Q: What is the starting design, and how does it sit on its target, bacterial 50S ribosomal protein L33?

Target: MIEFYDVKSRSKVKVPEANIVKKKTTRKTKSGATQTRYQFVAEYNGMKLFKFINEETFNKATDIKEGK

Antibody Fv: VH: QVQLVESGGGVVRPGRSLRLSCAASGFTFSSYAMNWVRQAPGKGLEWVAYIFKDGSTKYYRDSVKGRFTISRDDSKNTLYLQMNSLRTEDTAVYYCARDYYRYDSDGILHLKFDVWGLGTTVTVSS VL: DIVMTQSPLSLSVTPGEPASISCRSSQSVQFDEGSIFLDWYLQKPGHSPQLLIYLASRRASGVPDRFSGSGSGTEYTLKISRVEAEDVGVYYCMQLLEMPFTFGQGTKLEIK

Predicted complex (target, then binder):
């Protein structure tokens, strides 16, 4: 179970890992540097919820499916 | 120009009803949750009711549950508060407030009441 | 319900001097390190409230940098580095972590 904040209900919610995907996205900053972001994304109560995580957490989450 | 304008306040006796409106302009109303906040004369701010952007989720402070109904009509860019069985304790200026939420580029969730209306006065007296 | 308690409730400040207002919550209004759901508002005399600070420390658009917010867990502070005449009014903190959303009692700031 991973904790997210649900903006619809304005409360903390726990989501099973089976309903979570991890994502890696890359963007270029104004300075031209590459920035990589890591997220857990959950489907909960008809909404997508997001939680940003560090690279270590992303890599250690081997039981969580990587999303597109 | 982003703007919220309340109307529908007035002077009524206890037990009567009023319907407040909050007309929104200058932004995509359907993209925001909305709140009603009230302020009794000489007193502080008190949250009253919340409605999520799709209208599916509503919350009320305990003292108004069963008497007040928050609603929205996105086709008219208007938020409503139906106030039934009014009590003298409901006397206040009523504000609508836009409930902003967004994840920023660092992934932090921003939550704030960023736009407030001008207020409409409700007086409940015998 | 999360109770928000402000101190002082009234404060009189010489123009150009600093001011500090505290807000204590009965339980944490922090979800995680970056997510502290606490707003500060100013209500100038005869006006509706206006947002000053959100996420405990972030200035809203158009708010002068003499306003700053800080804090974590259950204790939060709004500081005005140099008070100006236009800063007169009542300051409120509000938690928006969970329903019901709750405000502090307000702090009236006056110029002496």

A: It centres on the target's V7–K8–S9 loop and the flanking strand residues Y5 and R10, with each chain numbered sequentially. Heavy CDR-H2 lies against that loop, heavy D99 forms a salt bridge with target R10, and CDR-H3, CDR-L1 and CDR-L3 surround target Y5. All structures and binding changes here are computed predictions, not laboratory measurements.

Q: Is the light E98Q variant a weaker or stronger partner for the target?

A: Neither, by prediction. This CDR-L3 position only grazes target Y5 and R10 with or without its charge. The starting design stays.

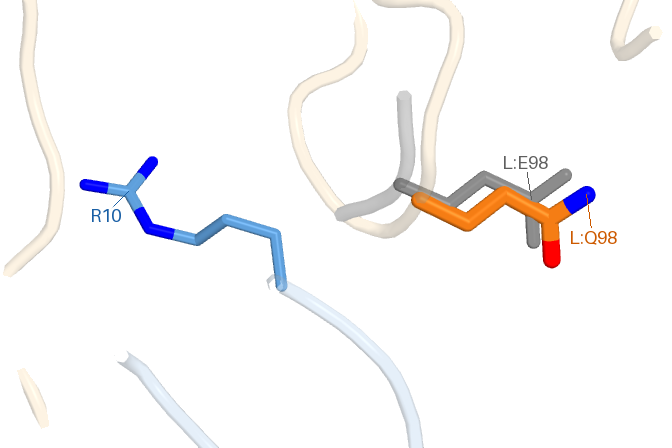
Light E98Q near target R10, with the old side chain gray, the new one orange and the target blue. The close-ups each come from a single predicted structure, whose polar contacts are dashed; only those that persist from model to model count as bonds in the text.

Q: Is heavy L109A favourable or unfavourable for binding?

A: It looks neutral in the model and is not kept. In CDR-H3, leucine rests on target Y5 and V7, whereas alanine hardly reaches V7. Heavy Y50 also loses its hydrogen bonds to the target loop, but new contacts may compensate, including a salt bridge from heavy D106 to target R37.

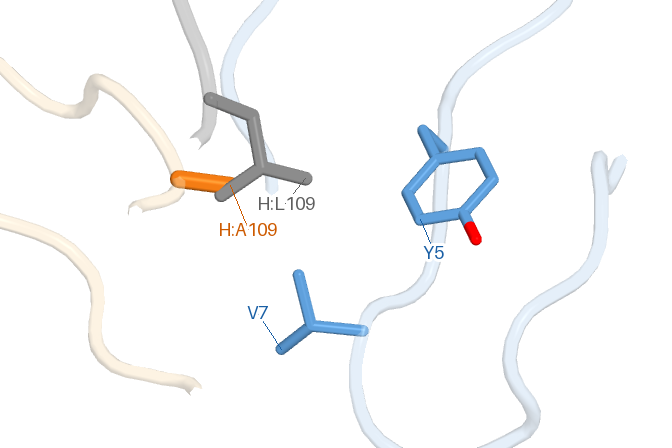
Heavy L109A beside target Y5 and V7.

Q: Does binding survive heavy F52E plus heavy L109W intact?

A: No, it is predicted to weaken, so both are dropped. The CDR-H2 glutamate still lies against target K8 but forms no salt bridge. The tryptophan keeps target V7 and loses Y5, and heavy Y50 loses its hydrogen bond to target V7. Neither mutation can be blamed alone.

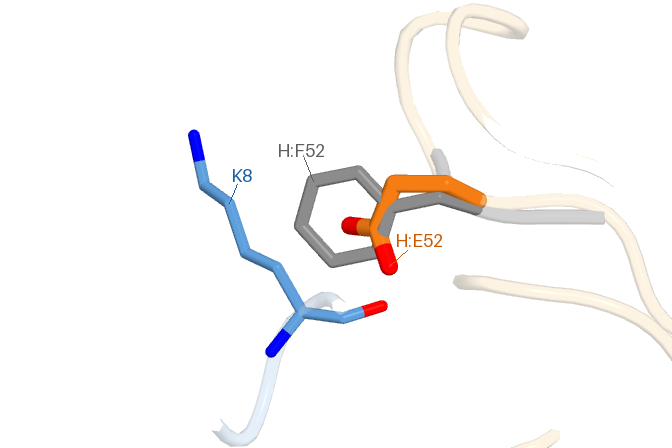
Heavy F52E beside target K8, with the old binder laid onto the new pose.

Q: Does light G34P make a weaker or stronger partner?

A: Stronger, the prediction suggests, making this the best design so far. Glycine has no stable target contact, while proline sits against target F52, though heavy L111 loosens from target Y5. Proline may help both by covering an aromatic ring and by stiffening CDR-L1.

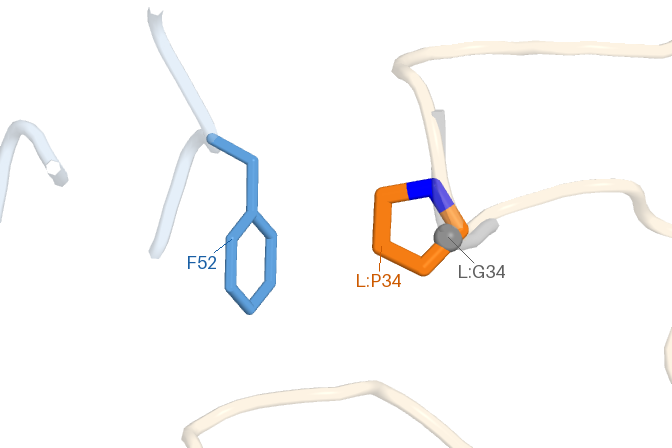
Light G34P beside target F52, with the old binder laid onto the new pose.

Q: On that background, is light F101P favourable or unfavourable?

A: Neither; predicted binding holds, and the mutation is left out. The CDR-L3 ring's contact with target R10 disappears, as does a salt bridge between heavy D54 and target K8. Both seem dispensable here.

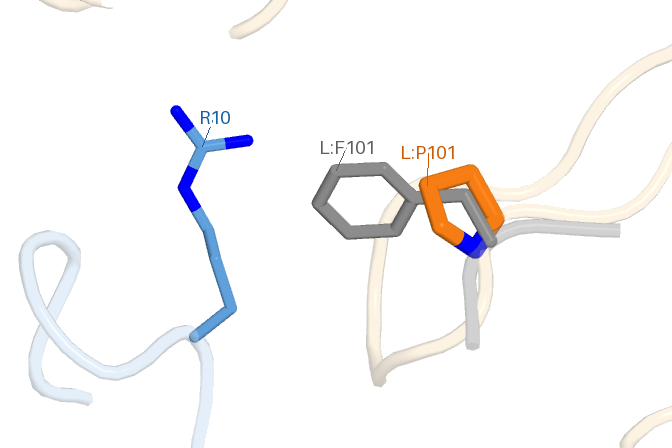
Light F101P near target R10.

Q: Does binding come through light E98R intact?

A: Yes, intact in the model, though without a gain to keep. Arginine, like glutamate, merely brushes target Y5 and R10. With negative, neutral and positive side chains faring alike, this position appears too peripheral for charge to matter.

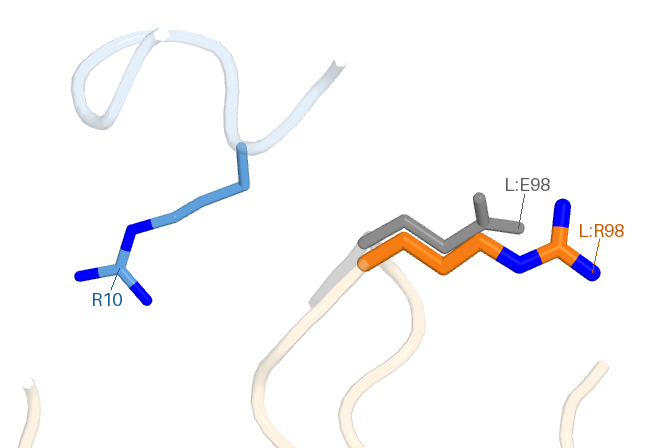
Light E98R near target R10.

Q: Is the light F101L variant a weaker or stronger partner?

A: Apparently neither, as computed, so phenylalanine stays. Leucine only skims target R10, where the ring lies against it. As in the proline trial, that packing seems to contribute little.

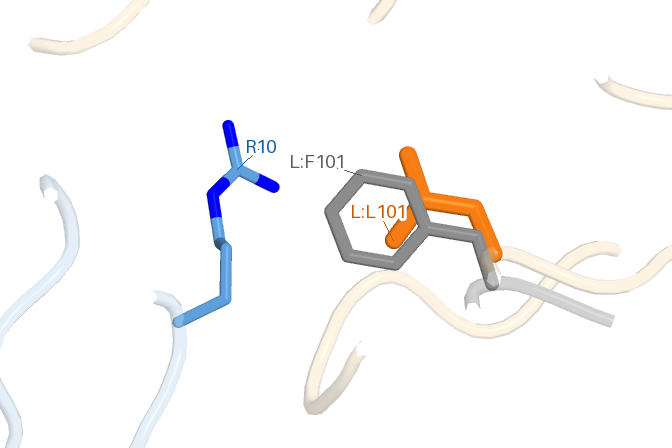
Light F101L near target R10.

Q: Does heavy L111S count as favourable or unfavourable?

A: It is predicted to be neutral and is not adopted. In CDR-H3, serine replaces faint contacts to target Y5, V7 and R10 with a hydrogen bond to R10. Heavy Y101 gains a hydrogen bond to the target loop while heavy Y50 loses its own, so gains and losses may cancel.

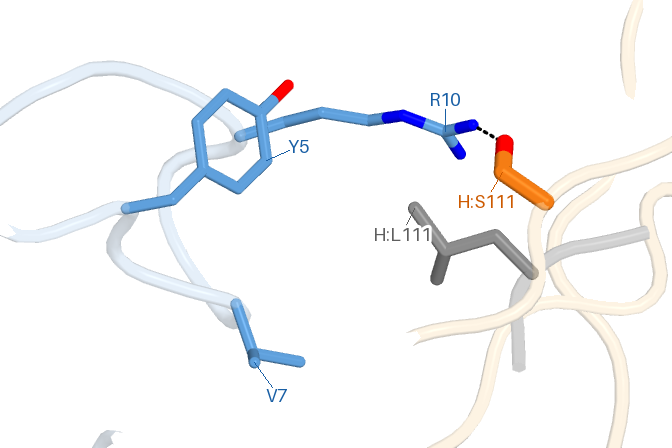
Heavy L111S among target Y5, V7 and R10.

Q: Does binding survive light L96Q intact?

A: Yes, it is expected to stay level, and leucine remains. Glutamine preserves this CDR-L3 position's backbone hydrogen bond to target Y5 and adds a hydrogen bond to target R10. A new polar contact may only repay the cost of displacing water.

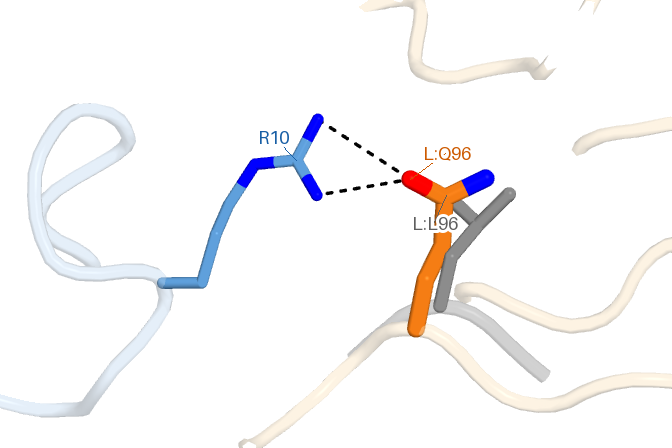
Light L96Q beside target R10.

Q: Does heavy D99E give a weaker or stronger partner?

A: Stronger, by prediction, and it joins light G34P in the best design so far. Both acids form a salt bridge from CDR-H3 to target R10, so the contacts alone do not explain the gain. Glutamate's extra methylene may let the charges meet with less strain.

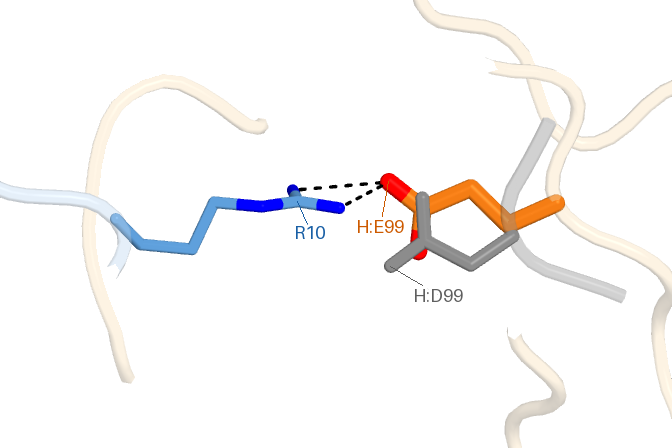
Heavy D99E beside target R10.

Q: Are light D32E and light P34L together favourable or unfavourable?

A: Unfavourable for modelled binding, so neither is kept. In CDR-L1, aspartate touches target F52 and hydrogen-bonds to its backbone. Glutamate gives that up for a salt bridge with target K51 and comes close to the like charge of target E3. Leucine still covers target F52 but lacks proline's rigidity. Any of these changes could contribute.

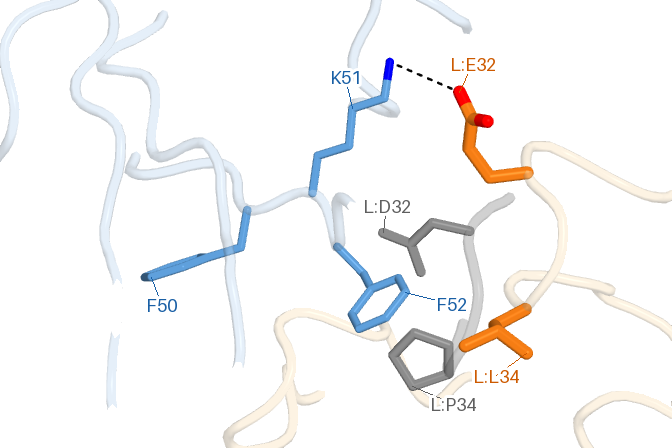
Light D32E and light P34L beside target F50, K51 and F52.

Q: Is binding intact after heavy D106Q?

A: Yes, the prediction is about the same, and aspartate stays. This CDR-H3 residue trades a salt bridge with target R27 for a hydrogen bond and packing, while keeping its backbone hydrogen bond to target Q39. Light E33 also gains a salt bridge with target R37. The exchange seems roughly even.

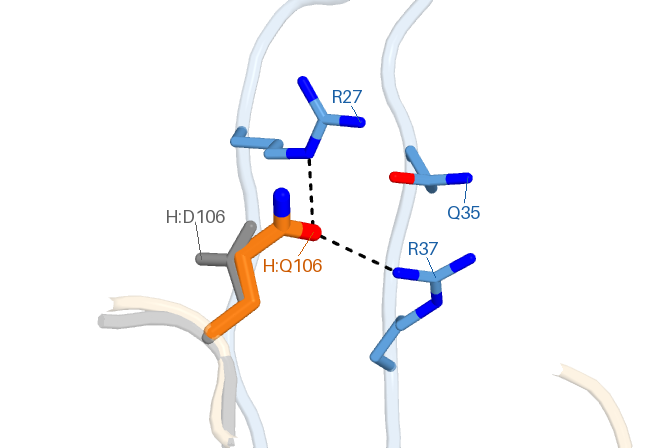
Heavy D106Q near target R27, Q35 and R37.

Q: Is the light F37L variant a weaker or stronger partner?

A: Weaker, it appears from the model, so it is set aside. Leucine in this CDR-L1 position still meets target Y5, but light F31 loses contact with target K12. A flat aromatic ring may fit the tyrosine better and help support the surrounding loop.

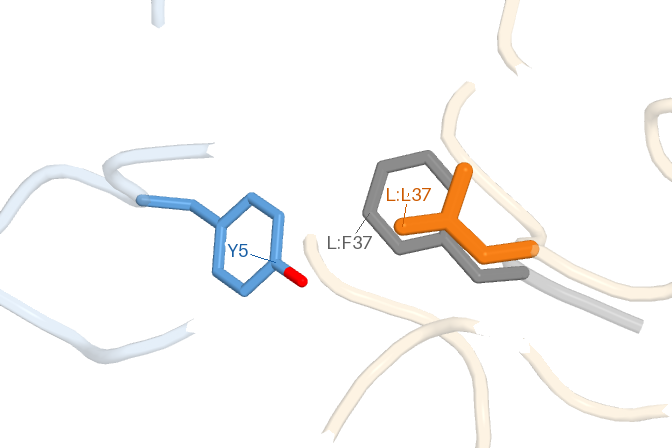
Light F37L beside target Y5.

Q: Is light L97F favourable or unfavourable for binding?

A: Favourable, as predicted, and it enters the best design so far. Both CDR-L3 residues lie against target Y5 and hydrogen-bond to it through their backbone. The ring may offer the tyrosine a broader surface, and heavy L111 now settles against target V7.

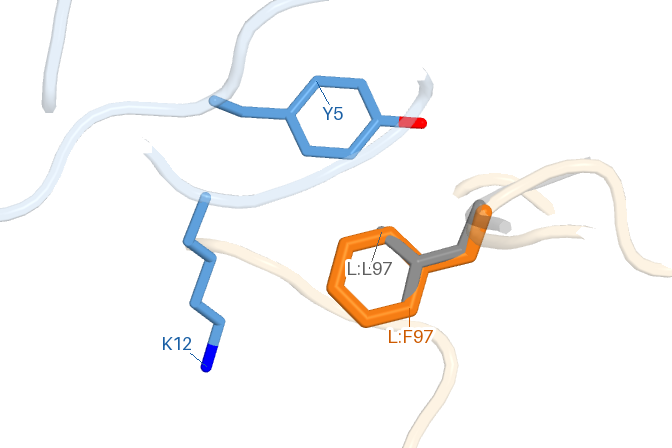
Light L97F near target Y5 and K12.

Q: Does binding survive heavy F52W with heavy Y101N intact?

A: Yes, and it is predicted to improve, so both carry forward. In CDR-H2, tryptophan spans target V7 and K8, where phenylalanine covers only K8. In CDR-H3, asparagine largely gives up tyrosine's contact with target V7, and heavy D54 elsewhere loses its salt bridge to target K8. The larger ring may take over room the tyrosine leaves, but this trial cannot separate the two mutations.

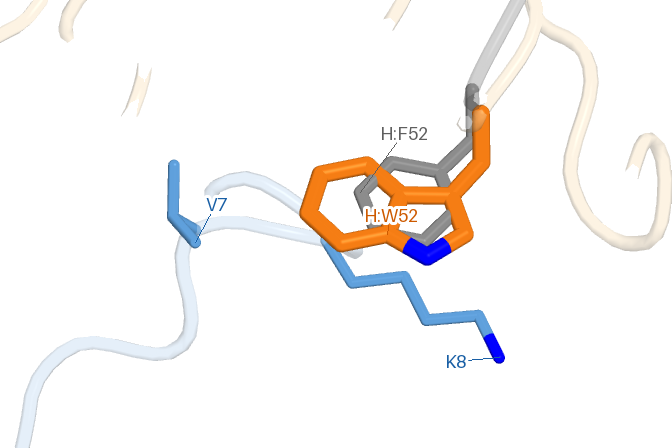
Heavy F52W beside target V7 and K8.

Q: Does light F37V make a weaker or stronger partner?

A: Weaker, by prediction, so phenylalanine stays. Valine has no lasting contact with target Y5, and light F31 again loses target K12. A hydrogen bond gained from heavy Y103 to the backbone of target F50 apparently cannot compensate. As with leucine, a smaller aliphatic group seems a poor substitute for the ring.

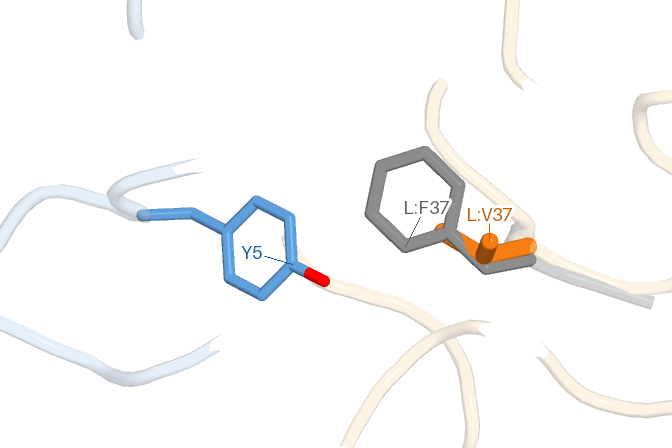
Light F37V near target Y5.

Q: Which design comes out best overall?

A: The one carrying light G34P and L97F with heavy F52W, D99E and Y101N. Its predicted binding is far better than the starting design's, and its interface is modelled with confidence.

Its sequence: VH: QVQLVESGGGVVRPGRSLRLSCAASGFTFSSYAMNWVRQAPGKGLEWVAYIWKDGSTKYYRDSVKGRFTISRDDSKNTLYLQMNSLRTEDTAVYYCAREYNRYDSDGILHLKFDVWGLGTTVTVSS VL: DIVMTQSPLSLSVTPGEPASISCRSSQSVQFDEPSIFLDWYLQKPGHSPQLLIYLASRRASGVPDRFSGSGSGTEYTLKISRVEAEDVGVYYCMQLFEMPFTFGQGTKLEIK

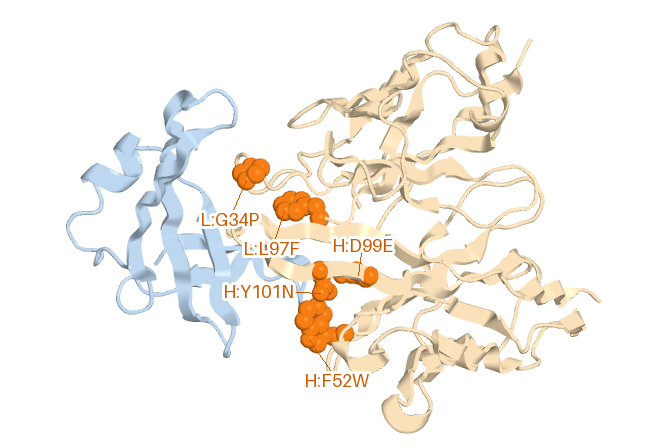
The whole final complex, with the target pale blue, the binder pale orange and side chains that differ from the start as orange spheres.

Q: What does this target want from a binder?

A: The predictions favour aromatic rings around target Y5, supplied by light F31, F37 and F97. They favour an acid facing target R10, with glutamate ahead of aspartate at heavy 99. Over target V7 and K8 they prefer heavy W52 paired with the smaller heavy N101, and at target F52 they prefer light P34 alongside the short, backbone-binding light D32.

They disfavour smaller aliphatic residues at light 37, heavy F52E combined with L109W, and light D32E combined with P34L. Changing the charge at light 98, removing the ring at light 101, or adding hydrogen bonds to target R10 from heavy 111 or light 96 makes little predicted difference. Close-fitting rings and an acid of suitable reach appear to matter more than extra polar contacts.